Recognition of a DUF2147 domain by a nanobody

A binding site built largely from β-strands poses a problem of fit, because the backbone is held in place and a partner must adapt to the side chains it displays. On the DUF2147 domain-containing protein from Acidithiobacillus, those side chains are chemically mixed, with nonpolar groups lying among histidines, amides and charged residues. A binder must cover the nonpolar surface while leaving the polar groups either a partner or access to water. The binder here is a single-domain antibody, or nanobody. All structures and binding effects below are computed predictions, and experiments might show something different.

Target sequence: MLKKTLFAIIALGTSGLAFAATPYAGKWEARFSGGDQGHCAIQIRVSGRLTGICHGRKESNTPFQVAGFVRGSTIHFGIAGTGAKFAGYLKGDHGKGTWRNTGDGGTWSVNKDAY

Starting nanobody sequence: EVQLVESGGGLVQPGGSLRLSCAASGRTSSIILMAWYRQAPGKGRELVAGIFVLGTTFYADSVKGRFTISRDNAKNTLYLQMNSLRPEDTAVYYCVAYVYYYESGDDPNDKVAAYWGQGTLVTVSS

The predicted pose of the binder on its target:
Amino acid sequence: MLKKTLFAIIALGTSGLAFAATPYAGKWEARFSGGDQGHCAIQIRVSGRLTGICHGRKESNTPFQVAGFVRGSTIHFGIAGTGAKFAGYLKGDHGKGTWRNTGDGGTWSVNKDAY
Amino acid sequence: EVQLVESGGGLVQPGGSLRLSCAASGRTSSIILMAWYRQAPGKGRELVAGIFVLGTTFYADSVKGRFTISRDNAKNTLYLQMNSLRPEDTAVYYCVAYVYYYESGDDPNDKVAAYWGQGTLVTVSS
Repeated sequence: MLKKTLFAIIALGTSGLAFAATPYAGKWEARFSGGDQGHCAIQIRVSGRLTGICHGRKESNTPFQVAGFVRGSTIHFGIAGTGAKFAGYLKGDHGKGTWRNTGDGGTWSVNKDAY
Repeated sequence: EVQLVESGGGLVQPGGSLRLSCAASGRTSSIILMAWYRQAPGKGRELVAGIFVLGTTFYADSVKGRFTISRDNAKNTLYLQMNSLRPEDTAVYYCVAYVYYYESGDDPNDKVAAYWGQGTLVTVSS
């Protein structure tokens, strides 16, 4: 149920302030390529918060943690601080975008886990 | 929290094979990635292979083509099939599970935790 936004004012507005669950909540798997290549398993909470773990071939070959968020159809995640940053868009059970790190970057795609 | 118990290590001749197992128990439904690491005498711990919950695998270059990681979700058991073993594969092998934490009671800044087994020794020697 969806287009509630403007009633927040209150009903006041309670509900204008009730955040709708993101339709993208669930488990997703991403693949990235470019200056590095690898795979991420990420979970998007109903609030839009994102956590996950990735493996890239060029780093120490050790899995690394990522965090981020989904807001609307826009998705951002990455390593805290100066690490890699991923940004893009979700639509249905798919998504894509770009990633960058200092002097490096590439593309990524993501698919929602059906299970 | 997740508990991991490795088994299957032992003494084997070069060229031989072993299959390691890692039985997981506890909150296994929150596992998102499992992996094998190894530590040879006098060296640091290094990644051997990993498998994401949906099946994507990755391997250290030194073991590609010789080792195969797999998982039986019904048994919550991770496997490492090691073929064409070499003396330099001698190490203690550790199973690791990376687990998504829920907010209750955990470090608020750490949403993925790693749980380690106690290790199983593999010795490759003629």

Residues are numbered sequentially along each chain, without an antibody numbering scheme. Each candidate carries one mutation and is compared with the parent sequence, meaning the best design up to that point.

The first candidate changes Phe52 to Leu in the nanobody's CDR2 loop, and predicted binding is greatly reduced. In the parent sequence, the phenyl ring lies against target His39, Cys40, Ala41, Ile53, Cys54 and His55, spanning neighbouring strands. With leucine, no reliable binding arrangement emerges. Leucine is still hydrophobic, so the loss suggests that the breadth and flatness of the ring matter. Phe52 stays.

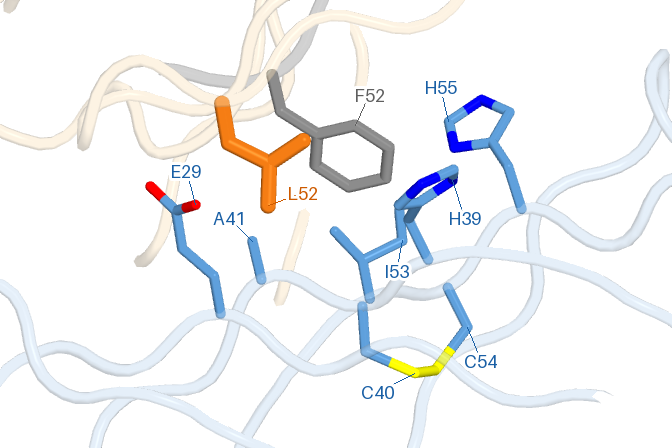
Phe52 to Leu, with the old side chain in gray, the new one in orange and target residues, including His39, Cys40, Ala41 and His55, in blue. The close-ups each come from a single predicted structure, whose polar contacts are dashed; a bond that most other predictions lack is treated as absent in the text.

Mutating Phe52 to Asn is predicted to diminish binding sharply. The nanobody again cannot be placed on the target with confidence. An amide is planar, but it is small and costly to remove from water, which probably makes it a poor cover for target Cys40, Ala41 and Ile53. The mutation is set aside.

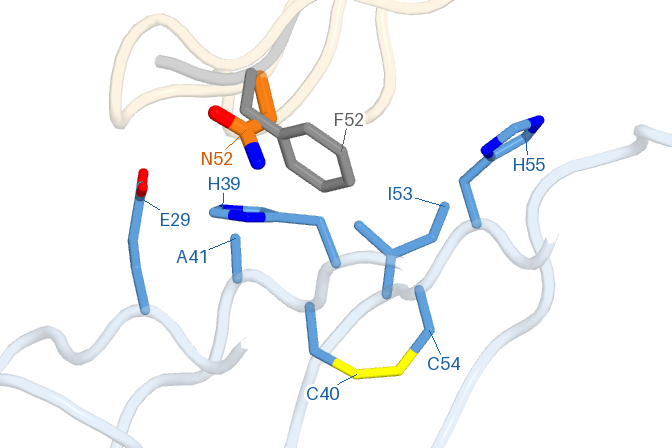
Phe52 to Asn, overlaid on the parent's pose, with target His39, Cys40, Ala41, Ile53 and His55.

In CDR1, changing Leu33 to Ile gives a much poorer predicted binder. The leucine rests on target Ile53 and Pro63, whereas the variant yields no dependable complex. The two side chains are isomers, so shape is the likely issue: isoleucine branches next to the backbone, which may crowd the loop or change its reach toward this nonpolar patch. Leucine is retained.

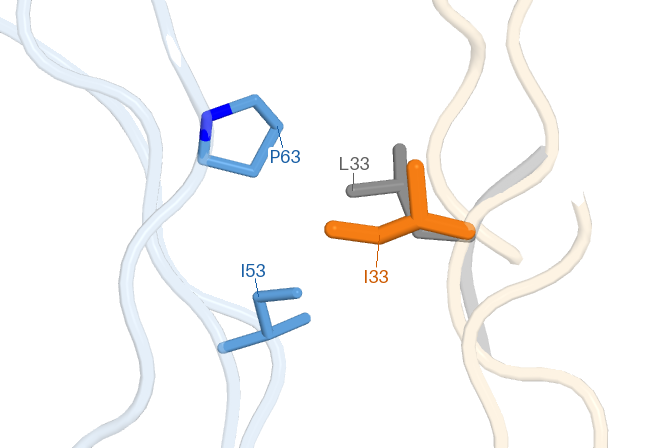
Leu33 to Ile, overlaid on the parent's pose, beside target Ile53 and Pro63.

In CDR3, changing Ala113 to Ile is predicted to boost binding. Neither residue makes a persistent contact with the target, although binder Pro108 gains a backbone hydrogen bond to target Arg49. The larger side chain may help to position CDR3 through packing within the nanobody, but the contacts do not establish this. The candidate becomes the parent sequence.

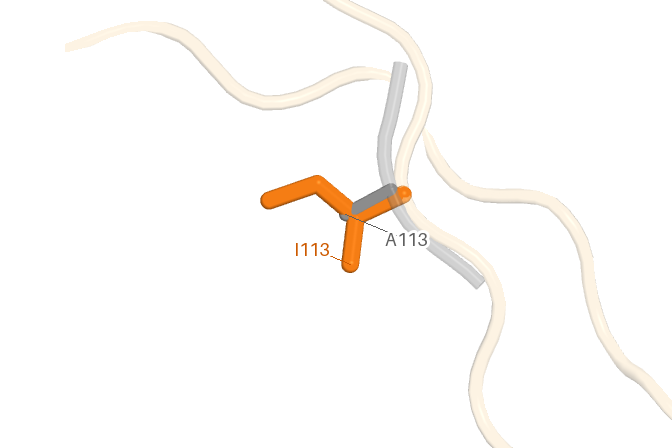
Ala113 to Ile, with no target residue near enough to be drawn.

The next candidate takes Phe58 to Thr in CDR2, which is expected to hurt binding severely. Phe58 lies against target His55, a pairing that lets two flat rings share a broad surface. Threonine is probably too short to supply that contact, although the variant's position on the target is too uncertain to inspect. The parent sequence stands.

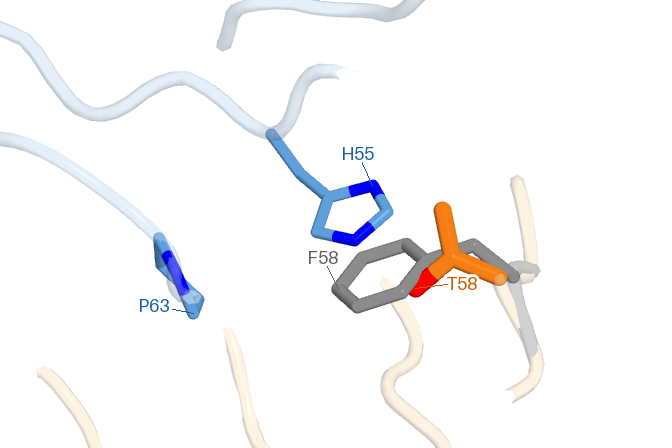
Phe58 to Thr, overlaid on the parent's pose, with target His55 and Pro63.

With Phe58 to His, predicted binding is greatly reduced. Histidine could offer a ring to target His55, yet no convincing complex forms in the prediction. Together with the threonine result, this suggests that the position needs the size and nonpolar face of phenylalanine, which is kept.

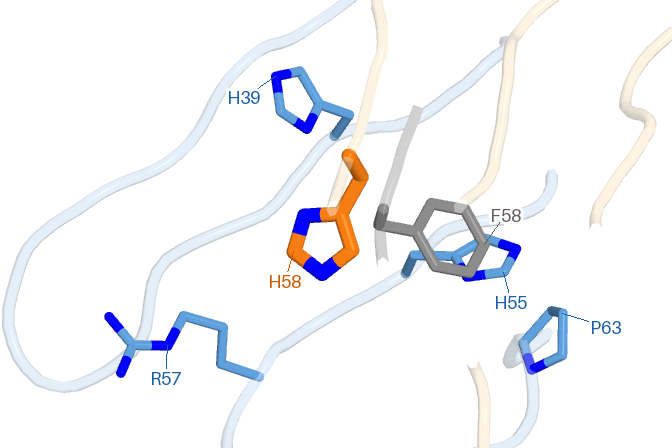
Phe58 to His, with target His39, His55, Arg57 and Pro63.

Mutation of Asn109 to Tyr in CDR3 produces a poorer predicted binder. The asparagine only grazes target Arg49, while the tyrosine settles against target Ala67. Elsewhere, binder Phe52 loses contact with target His55, and binder Val112 with target Gly52. Accommodating the new ring may therefore disturb the fit at other positions, and the mutation is dropped.

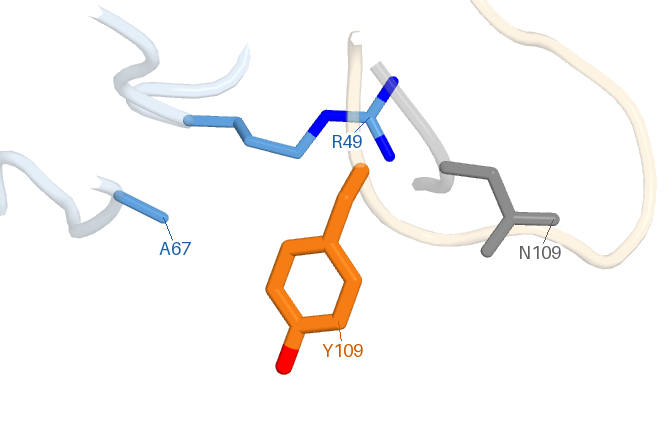
Asn109 to Tyr, with target Arg49 and Ala67.

Changing Asn109 to Glu leaves predicted binding essentially unchanged. A carboxylate could in principle pair with target Arg49, but the glutamate finds no lasting partner. The light touch made by asparagine appears to contribute little, and a nearby opposite charge does not guarantee a salt bridge. The parent sequence keeps Asn109.

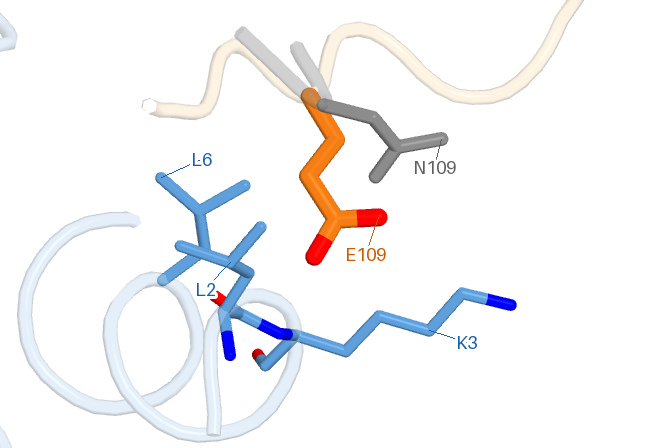
Asn109 to Glu, with target Leu2, Lys3 and Leu6.

Also in CDR3, Asp106 to Leu is expected to help binding. The aspartate forms a hydrogen bond to target Ser47, whereas the leucine has no stable target contact. Binder Pro108 now leans on target Arg45, and binder Phe52 loses its contact with target His55. These exchanges do not clearly explain the gain. One possibility is that the hydrogen bond does not repay the cost of partly desolvating a carboxylate, and that the loop sits better without it. Leu106 joins Ile113 in the parent sequence.

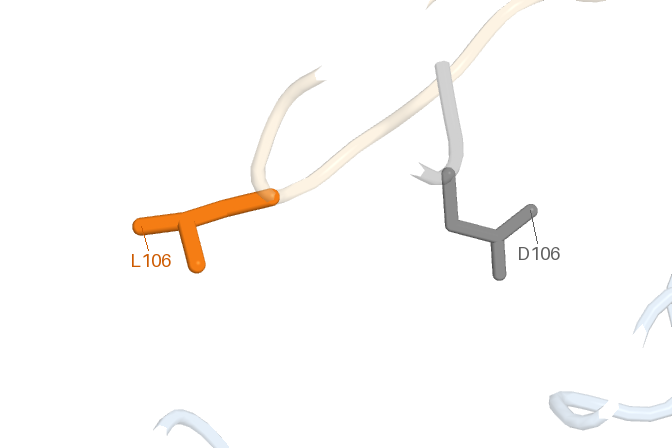
Asp106 to Leu, with the earlier binder overlaid on the new pose and no target residue near enough to be drawn.

Mutating Ile32 to Lys in CDR1 is predicted to diminish binding greatly. Ile32 meets target Ile53 in a purely hydrocarbon contact, and the lysine variant has no reliable placement. A charged amine is presumably hard to accommodate against this nonpolar side chain, so Ile32 remains.

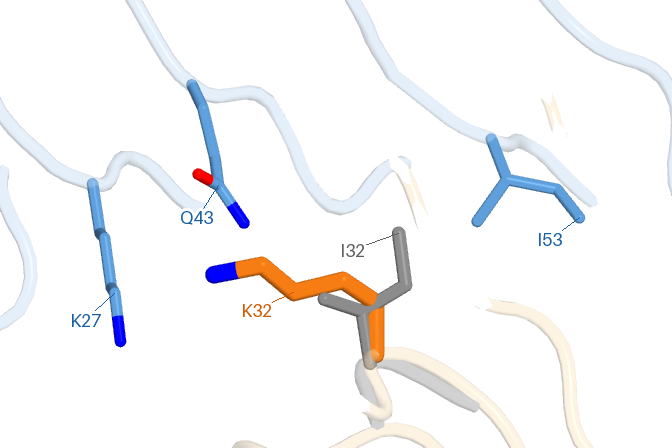
Ile32 to Lys, overlaid on the parent's pose, with target Lys27, Gln43 and Ile53.

Phe52 to Leu recurs, now alongside Leu106 and Ile113, and gives a far poorer predicted binder. This time the complex can be examined. The parent's phenylalanine covers target His39, Cys40 and Ala41, while leucine touches Glu29, His39 and Ala41, and the nanobody shifts. Binder Ile32 parts from target Ile53, binder Leu33 leaves target Pro63, and framework Leu47 moves from target Asn61 to His55. The ring thus seems to set the position of the wider interface, and it is retained.

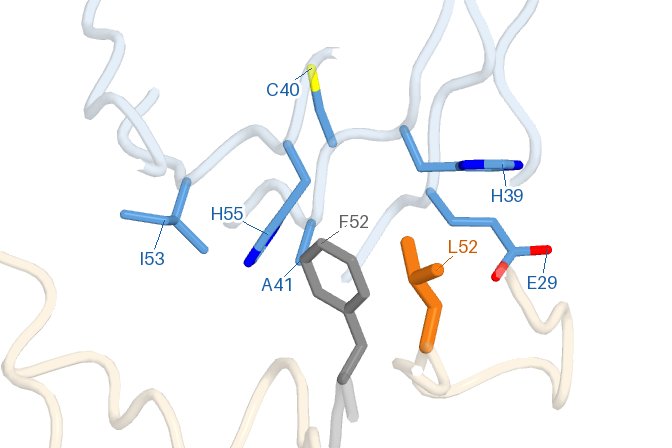
Phe52 to Leu, with target Glu29, His39, Cys40, Ala41, Ile53 and His55.

When the mutation is Lys111 to Asn in CDR3, predicted binding is sharply reduced. The lysine only brushes target Thr51 and Gln65, yet without it the binding arrangement becomes uncertain. Such slight contacts do not explain so large an effect, and a role in loop shape or charge balance is only a possibility. Lys111 stays.

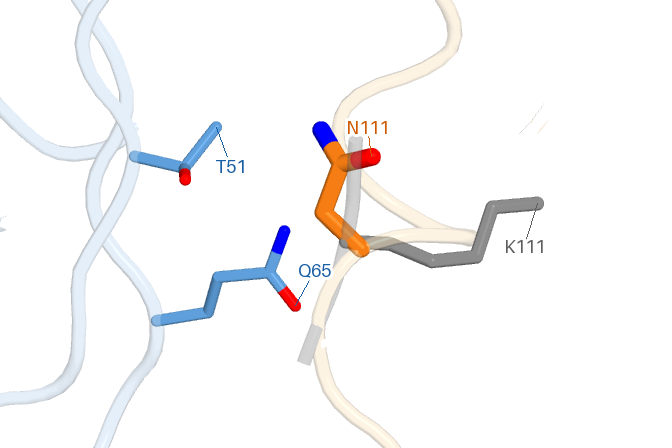
Lys111 to Asn, with target Thr51 and Gln65.

Repeating Phe58 to His in the current parent sequence is expected to hurt binding badly. Phenylalanine still rests against target His55, and the histidine variant again lacks a trustworthy placement. The gain from Leu106 apparently cannot compensate for a smaller, more polar ring here, and the mutation is not kept.

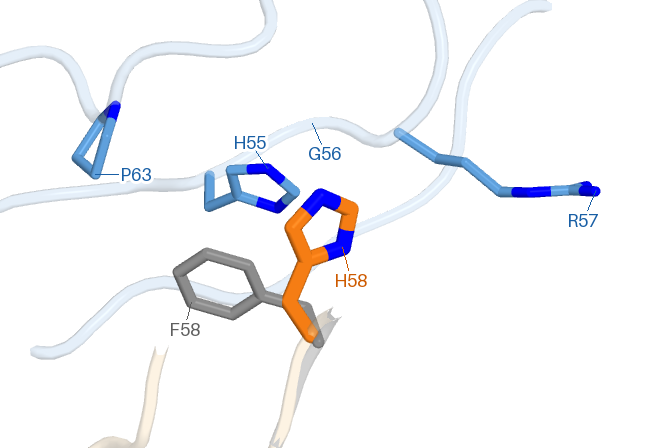
Phe58 to His, overlaid on the parent's pose, with target His55, Gly56, Arg57 and Pro63.

Another CDR2 candidate changes Leu54 to Phe, and predicted binding is improved. Leucine contacts target Glu29, Asp113 and Tyr115. Phenylalanine keeps Glu29 and Tyr115, gives up Asp113 and reaches Cys40 and Ala41. Nearby, binder Phe52 regains contact with target Cys54 and His55. The larger ring probably covers the nonpolar strand surface more fully and helps to seat its neighbour. Phe54 is carried into the parent sequence.

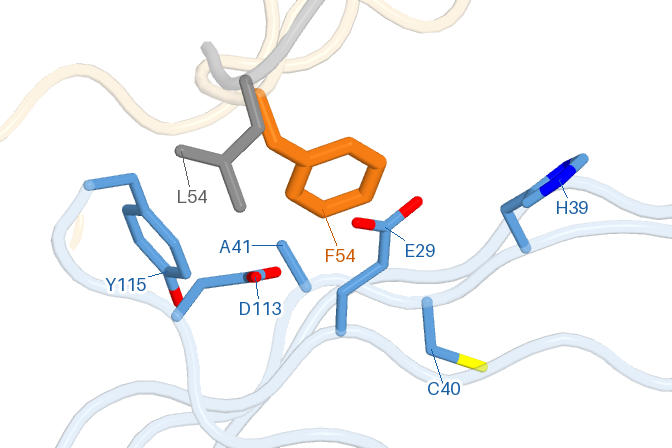
Leu54 to Phe, with target Glu29, Cys40, Ala41, Asp113 and Tyr115.

After mutation of Asp110 to Gln in CDR3, predicted binding is about the same. Both residues lie against target Arg45 and Thr51. The aspartate's salt bridge to Arg45 gives way to a hydrogen bond with target Gln43 and a backbone hydrogen bond with Thr51. Binder Tyr100 also gains hydrogen bonds to target Tyr115 and the backbone of Gln43, and binder Asn109 to target Arg49, while binder Thr56 loses its bond to target Glu29. The two polar networks appear roughly equivalent, perhaps because each new bond replaces one to water. Asp110 is kept.

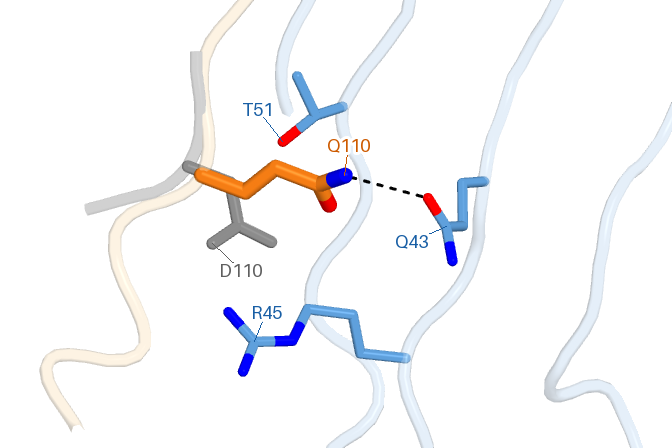
Asp110 to Gln, with target Gln43, Arg45 and Thr51.

Changing Val112 to Ile in CDR3 leaves predicted binding effectively unchanged. Valine fits against target Gly52, Ile53 and Gln65 and makes a backbone hydrogen bond to Gln65. Isoleucine preserves all of this and extends to target Thr51. There seems to be room for an extra carbon but little reward for it, and the parent sequence is unaltered.

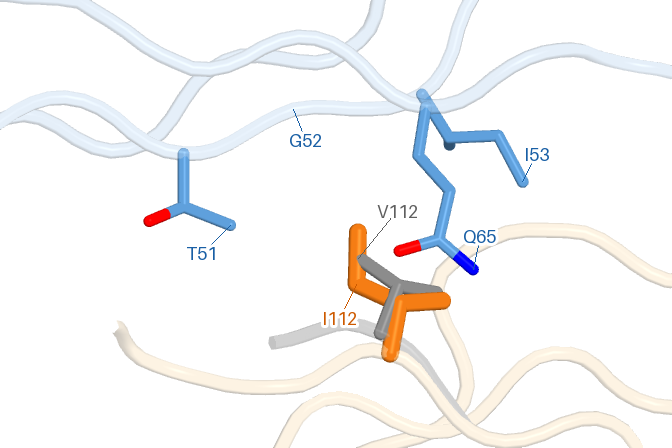
Val112 to Ile, with target Thr51, Gly52, Ile53 and Gln65.

At the same position, Val112 to Leu is predicted to diminish binding greatly. Leucine still touches target Ile53 and Gln65, but loses both the contact with Gly52 and the backbone hydrogen bond, while binder Phe58 picks up target Pro63. Valine and isoleucine both branch at the β-carbon and favor an extended backbone, which may be what aligns that hydrogen bond. Val112 remains.

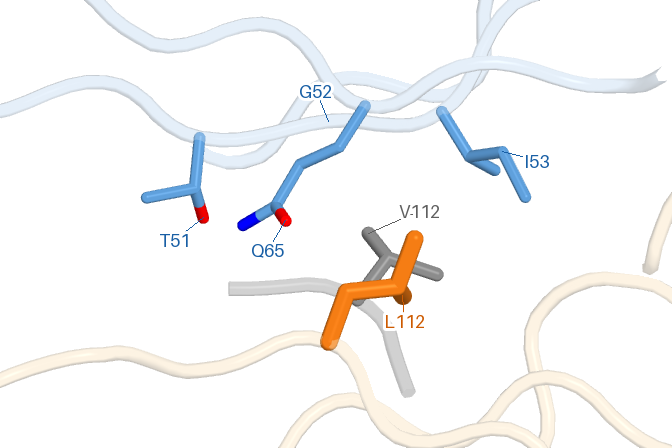
Val112 to Leu, with target Thr51, Gly52, Ile53 and Gln65.

The best design overall combines Leu54 to Phe, Asp106 to Leu and Ala113 to Ile. It is a far better predicted binder than the starting nanobody, and its interface is modelled with confidence.

Final nanobody sequence: EVQLVESGGGLVQPGGSLRLSCAASGRTSSIILMAWYRQAPGKGRELVAGIFVFGTTFYADSVKGRFTISRDNAKNTLYLQMNSLRPEDTAVYYCVAYVYYYESGLDPNDKVIAYWGQGTLVTVSS

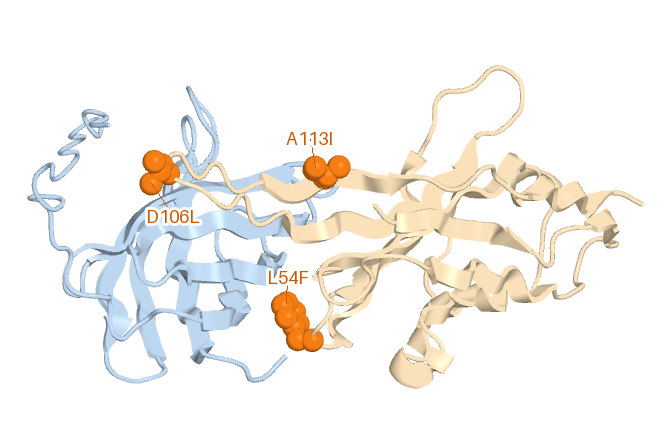
The whole final complex, with the target in pale blue, the nanobody in pale orange and the side chains of Phe54, Leu106 and Ile113 as orange spheres.

For this target, the predictions favor broad, nonpolar rings in CDR2. Binder Phe52 spans the strands bearing target His39 and His55, Phe54 extends the cover from target Cys40 and Ala41 to Tyr115, and Phe58 meets target His55. Every smaller or more polar alternative examined at these positions gives poorer predicted binding. Around target Ile53 and Pro63, the preference is for aliphatic side chains of particular shape, with isoleucine at binder position 32 and leucine at 33. Binder position 112 is best served by valine or isoleucine, which preserve the backbone hydrogen bond to target Gln65.

Near target Arg45 and Arg49, the predictions allow more latitude, accepting aspartate or glutamine at binder position 110 and asparagine or glutamate at 109. They also favor binder Leu106, Lys111 and Ile113, which make little or no direct contact and may act through the shape of CDR3. Besides shrinking the CDR2 rings, the changes they weigh against in the binder are a charged lysine at 32, a β-branched isoleucine at 33, a bulky tyrosine at 109, asparagine at 111 and leucine at 112.